# Designing a Minibinder for a Thaumatin-like Protein

A glutamate sits on one strand of this thaumatin-like protein, pairing its negative charge with arginines from a 71-residue helical minibinder. Around it lies a mix of aromatic rings, prolines and polar loops, met mostly by the binder's second helix.

The target: MALIKSLSMFSLVLALSFTFTFTHAARFDITNRCSYPVWPASLPSGGGRQLNSGETWSLDVAPGTVNARIWGRTNCNFDGSGRGHCGTGDCGGALQCQLSGAPPTTLAEFSLNQPNNLDFYDISVIDGFNIPMGFSATSNGCPSLRCPADKCPDAYLFPADNTKTKSCPSGTNYSIVFCP

The starting binder: ELLEEFRGMDEKDRRRFFRFLANMARILEEQGLEVPKPVLTPEEYRDAMENGTREAMRRVVRAYDAARAAQ

A model of the two together, with the target as the first chain:
């Protein structure tokens, strides 16, 4: 009787520990609602790919990821080895970006699981505007950001434009939409 | 660890990182929470201005990294 109860409690503790190890990554759903193809890029992880009109790319971002950004590239042409060029946002001619895109680039910027259990995110057009963008958290109560045109009020317009970054309790997922 | 990633950043990425730190500090202050801030002596500030900002930036990165570890 007592030994059987102890084993059941032990199994429950193991199961709870196992579930905790899977709850830390944030899912970013990147959707292209433009009428033209976009090549989203993601740093420091994710690389990049072609995303045709209406398609969604789901990307898991590691907890604690800092100084991250996602942007879209336009008018790209890549060969079978992933080398080529983009008209905007080009990252050294690579399909799989390993460095920031050349302006103009509308940026979704974020840092996750920061002190006090907060995520920080914004849209920035300091590096120019190339594609309209929406950026929102899926949890309730966190600000949704929308930049439908250059000089939009929700985005960073210049380096000291410091009211534009928002925060959200960590543990949410995110949606990025091109041409929202 | 983060200090080595910081060394690999180009100038634009370093400025983006510092913008994030400034915004985090602002938001934490607005919420009445403890803010991880770098502490620079007058000599360290002068050294950063004359010899570049790299050492001042490293101190900021270390303070930030310490604040993360305390979480």

All structures and changes in binding here are computed, not measured. Each variant is compared with the template, the best design up to that point, and every replacement is in the binder.

## Phe20 to Met

Is Phe20 to Met tolerated without loss of affinity? No, predicted affinity falls. In the template, this second-helix ring rests against target Val66, Ser111, Gln114 and Phe120. Losing that fit may be costly in this setting, but the variant has no reliable pose to show what methionine does instead.

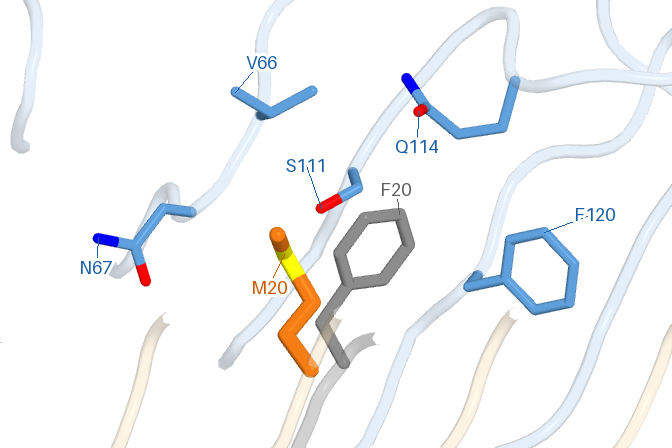
Phe20 to Met near target Val66, Ser111, Gln114 and Phe120, with the old side chain gray, the new one orange and target residues blue. Throughout, dashed lines are the polar contacts of just the one model drawn; the description keeps to bonds found in a majority of the models.

## Lys12 to Tyr, Arg16 to Tyr

Do Lys12 to Tyr and Arg16 to Tyr strengthen, weaken or preserve binding? They preserve it, by this estimate, and the template stays. Position 16 trades salt bridges with target Glu109 and Asp127 for a hydrogen bond to Ser111. Position 12, previously peripheral, now meets target Arg69 and Leu107 and hydrogen-bonds to Glu109. The binder shifts, and its gains and losses appear to balance.

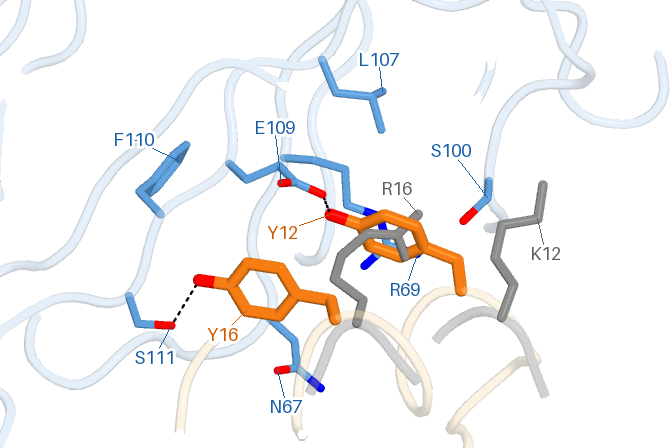
Lys12 to Tyr and Arg16 to Tyr near target Arg69, Leu107, Glu109 and Ser111.

## Lys12 to Asp, Arg26 to Gln, Tyr64 to Phe

Would you expect Lys12 to Asp, Arg26 to Gln and Tyr64 to Phe to help engagement? No, they are predicted to hinder it greatly, and no dependable pose emerges. In the template, binder Arg26 hydrogen-bonds to the backbone of target Asn162, and binder Tyr64, on the fourth helix, to target Gln114. Glutamine has less reach, phenylalanine lacks the hydroxyl, and the new aspartate might repel target Asp127. Any of these could contribute.

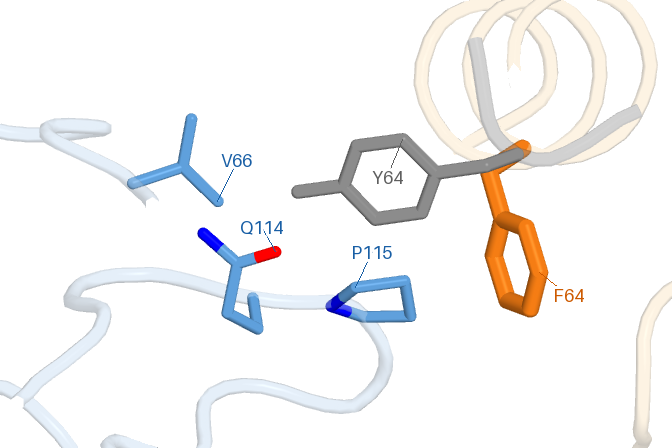
Tyr64 to Phe, overlaid on the template's pose, near target Val66, Gln114 and Pro115.

## Asp13 to Ile, Arg19 to His

Could Asp13 to Ile with Arg19 to His weaken the interaction? Yes, the modelled interaction is far weaker, and the binder's placement is uncertain. Both original residues form salt bridges, binder Asp13 with target Arg69 and binder Arg19 with target Glu109. Isoleucine is uncharged and histidine mostly neutral, so lost charge pairing is a plausible cause.

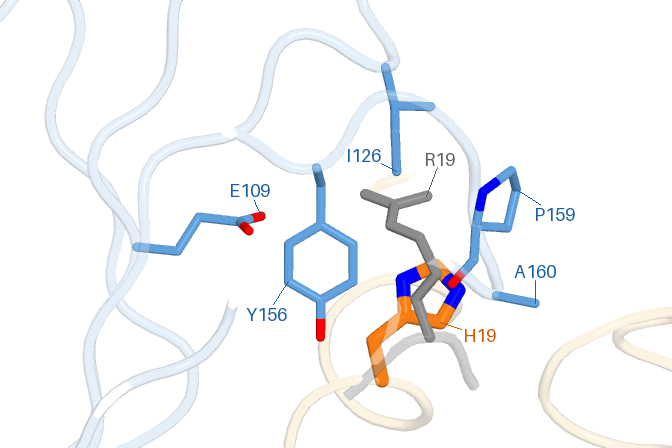
Arg19 to His near target Glu109, Ile126, Tyr156 and Pro159.

## Arg19 to Met, Phe20 to Gly

What happens if we go with Arg19 to Met and Phe20 to Gly? Predicted binding gets much weaker, with no trustworthy pose. Methionine might still lie along target Ile126, Tyr156 and Pro159, as arginine does, but cannot form its salt bridge. Glycine removes the neighbouring ring and tends to loosen helices. Their effects cannot be separated here.

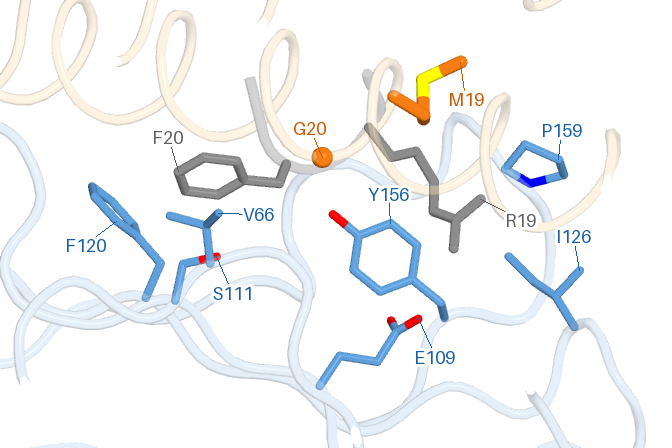
Arg19 to Met and Phe20 to Gly near target Val66, Glu109, Phe120 and Tyr156.

## Asp13 to His

Is Asp13 to His tolerated? No, computed affinity drops. Histidine hydrogen-bonds to target Asn67 and Arg69, but gives up the salt bridge to Arg69 and the bond to Ser100. Binder Arg16 and Phe17 also lose contacts. Polarity alone seems a poor substitute for negative charge here.

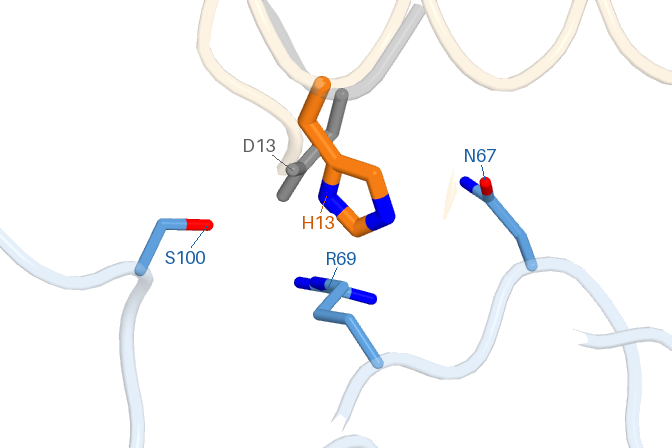
Asp13 to His near target Asn67, Arg69 and Ser100.

## Arg26 to Met, Leu33 to Pro

What is the best estimate for Arg26 to Met with Leu33 to Pro: stronger, weaker or preserved binding? Far weaker, by this prediction. Methionine cannot supply arginine's hydrogen bond to the backbone of target Asn162, and proline may reshape the binder loop that meets target Asn116. With the pose unresolved, both explanations remain tentative.

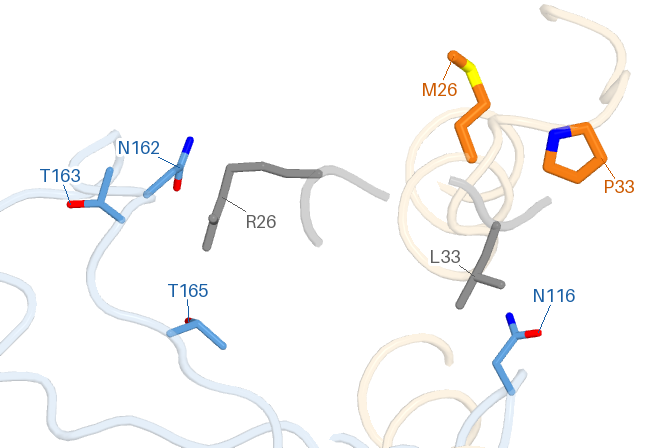
Arg26 to Met and Leu33 to Pro, overlaid on the template's pose, near target Asn116 and Asn162.

## Asp13 to Glu, Ala67 to Val

Should Asp13 to Glu and Ala67 to Val help the binder engage? Yes, they are predicted to help. Glutamate keeps the salt bridge to target Arg69 and the hydrogen bond to Ser100. On the fourth helix, valine reaches target Pro115, where alanine has no lasting contact. Binder Leu28 also meets that proline, and binder Gln31 bonds to target Asn116. Added contact with charge preserved may explain the gain, and both replacements enter the template.

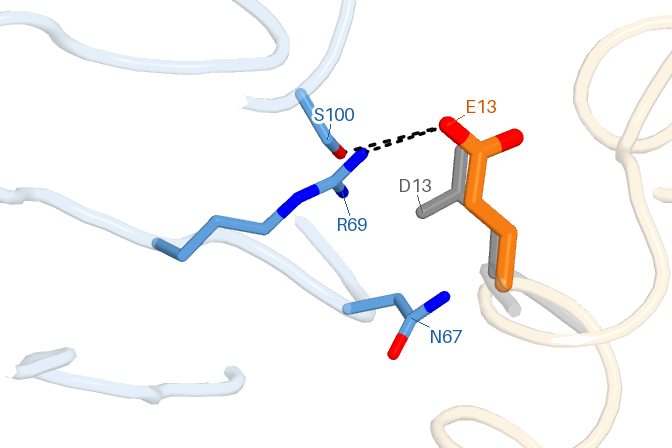
Asp13 to Glu near target Asn67, Arg69 and Ser100.

## Lys12 to Ala, Arg15 to Asn, Pro42 to Asp

Could Lys12 to Ala, Arg15 to Asn and Pro42 to Asp weaken the interaction? Yes, they are expected to, although the lysine only grazes the target and the others make no sustained contact. Binder Arg16 loses its salt bridge to target Glu109, and binder Val67 leaves target Pro115. The effect may be indirect, perhaps through the binder's more negative charge.

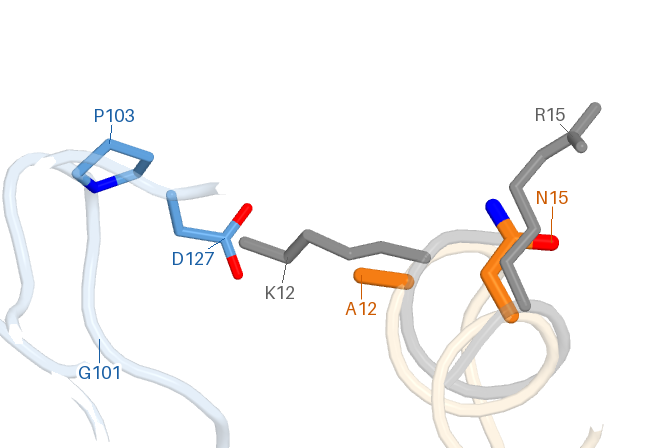
Lys12 to Ala and Arg15 to Asn with target Gly101, Pro103 and Asp127.

## Phe20 to Met, Leu33 to Val, Thr53 to Asp

What happens with Phe20 to Met, Leu33 to Val and Thr53 to Asp together? Predicted binding improves, and all three are carried forward. Methionine leaves the ring's partners for target Asn67, Glu109 and Phe110. In the binder's loops, valine keeps contact with target Asn116, while aspartate stays off the interface. Binder Met24, Ile27 and Leu28 find new contacts, though binder Asn23 loses target Thr165.

Phe20 to Met alone fares worse in the starting design, so its value seems to depend on the surrounding sequence.

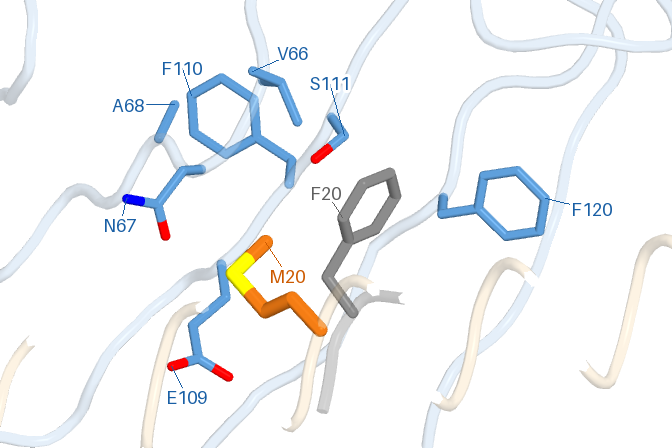
Phe20 to Met near target Val66, Asn67, Glu109, Phe110 and Phe120.

## Glu1 to Met, Met24 to Ile, Arg46 to Gln

Are Glu1 to Met, Met24 to Ile and Arg46 to Gln tolerated? No, modelled affinity declines. Isoleucine, shorter and branched, keeps target Phe120 but loses Ser111. On the third helix, glutamine only brushes target Ala160, which arginine rests against. Position 1 has no regular partner, so reduced reach at the other two is the likelier cause.

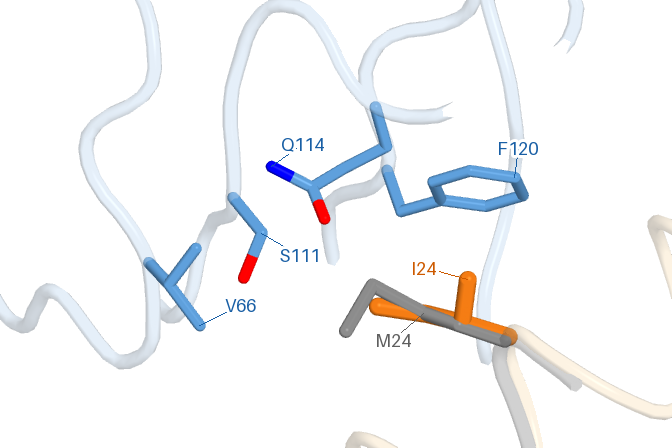
Met24 to Ile near target Ser111 and Phe120.

## Arg16 to Trp, Met20 to Tyr

Do Arg16 to Trp and Met20 to Tyr strengthen, weaken or preserve binding? They weaken it sharply, by this estimate. Tryptophan turns the salt bridge with target Glu109 into a hydrogen bond, and tyrosine bonds to target Gln114. Meanwhile binder Arg19 loses target Ile126 and Pro159, and binder Glu13 loses target Ser100. The bulky pair may make its contacts at its neighbours' expense.

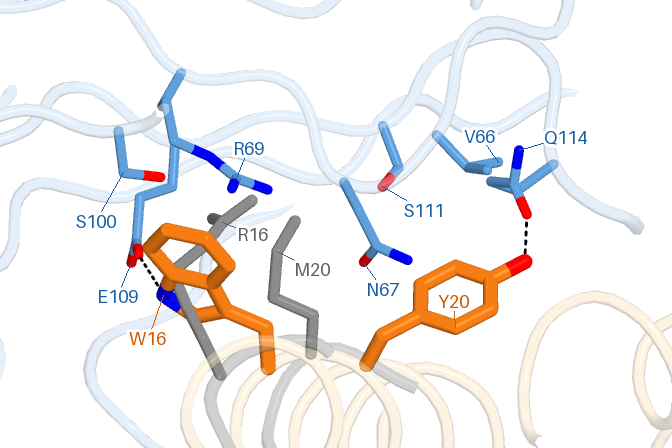
Arg16 to Trp and Met20 to Tyr near target Arg69, Glu109, Ser111 and Gln114.

## Ala22 to Tyr

Would you expect Ala22 to Tyr to help engagement? Yes, it is predicted to help, and it joins the template. Alanine at this second-helix position makes no persistent contact, and tyrosine just skims target Asn162. Binder Asn23, however, gains a hydrogen bond to that asparagine. The ring may steady this edge of the interface, though its own contact explains little.

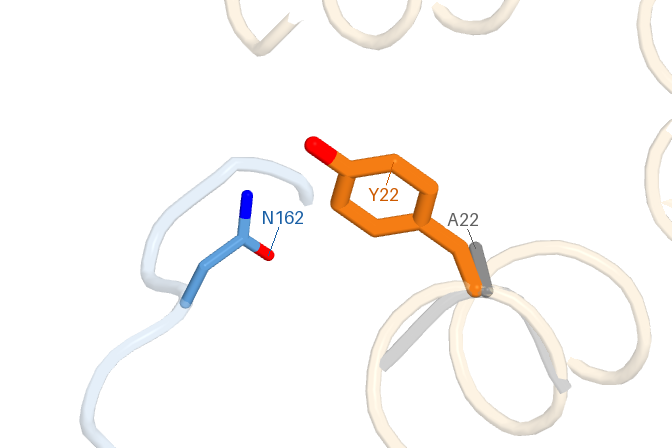
Ala22 to Tyr near target Asn162.

## Val33 to Ile

Could Val33 to Ile weaken the interaction? Unlikely; predicted binding stays similar. Both branched side chains sit against target Asn116 from the same binder loop, and the extra carbon appears to add little. The template keeps valine.

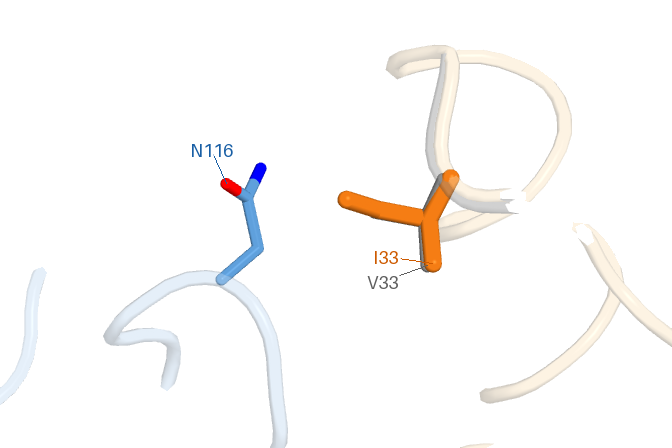
Val33 to Ile near target Asn116.

## Met9 to Leu, Asn23 to Gln, Gln31 to Asn

What happens if we choose Met9 to Leu, Asn23 to Gln and Gln31 to Asn? Computed binding is roughly unchanged, so the template stands. Position 23 keeps its hydrogen bond to target Asn162 but loses Tyr156. Position 31 no longer bonds to target Asn116, and position 9 gives up a faint touch on target Asn67. A new salt bridge from binder Arg16 to target Asp127 may partly compensate.

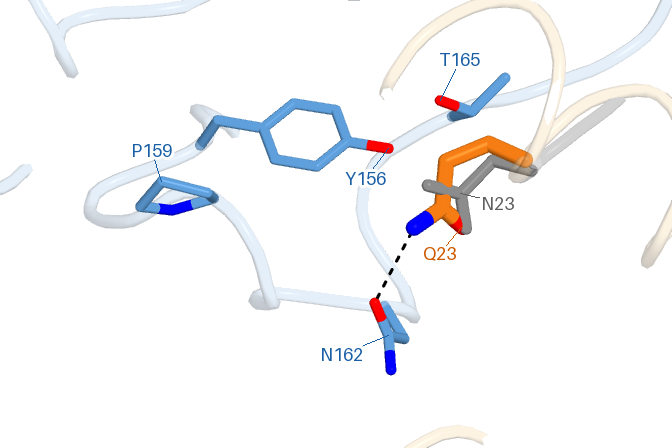
Asn23 to Gln near target Tyr156, Pro159, Asn162 and Thr165.

## Glu13 to Asp, Met20 to Pro

Are Glu13 to Asp and Met20 to Pro tolerated? No, predicted affinity falls. Position 13 loses target Arg69 and Ser100, position 20 loses target Phe110, and binder Arg16 loses its salt bridge. Since aspartate reaches its partners in the starting design, distortion of the helix by proline is plausible, though this variant does not isolate it.

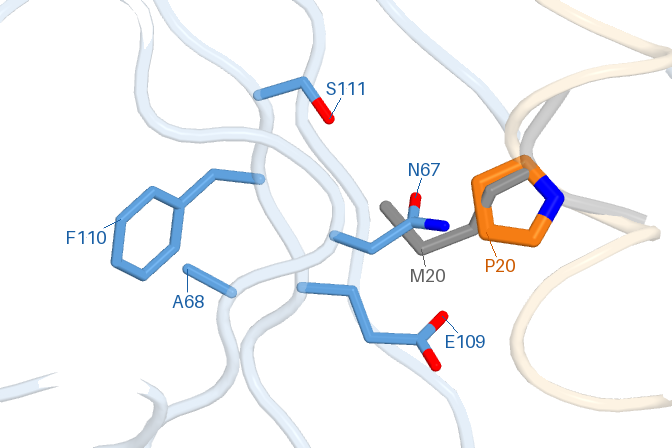
Met20 to Pro near target Asn67, Glu109 and Phe110.

## What this target wants

The best design combines Asp13 to Glu, Phe20 to Met, Ala22 to Tyr, Leu33 to Val, Thr53 to Asp and Ala67 to Val. Its predicted binding is far better than the starting binder's, and its interface is modelled with confidence.

Its sequence: ELLEEFRGMDEKERRRFFRMLYNMARILEEQGVEVPKPVLTPEEYRDAMENGDREAMRRVVRAYDAVRAAQ

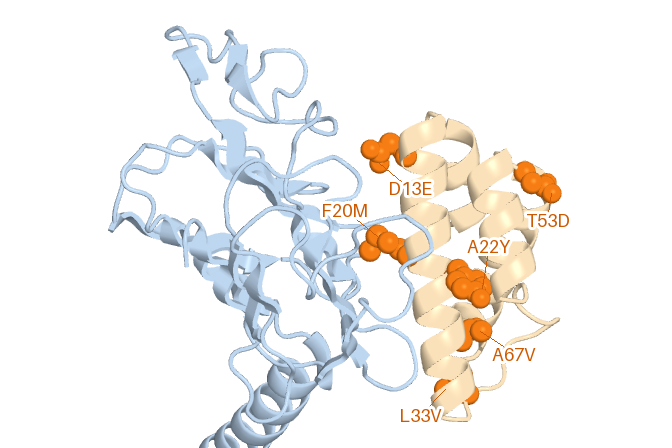
The final complex, with the target pale blue, the binder pale orange and side chains that differ from the start as orange spheres.

The predictions favor a helix with matching charges at one end: an acid at binder position 13 for target Arg69, and arginines at 16 and 19 for target Glu109. Position 16 has some latitude, as tyrosines at both 12 and 16 fare about as well.

Further along, they favor nonpolar side chains. Flexible methionines at binder positions 20 and 24 meet target Phe110 and Phe120 respectively, though the choice at 20 depends on context, and binder Ile27 and Leu28 also cover target Phe120. At the edges, binder Asn23 and Arg26, with Tyr22 alongside, hydrogen-bond to target Asn162. Binder Tyr64, Val67 and a branched residue at 33 meet the target loop from Gln114 to Asn116.

The predictions disfavor removing the charge at 13. They also disfavor combinations that replace binder Arg19 or Arg26, put glycine or proline at 20, or pair tryptophan at 16 with tyrosine at 20.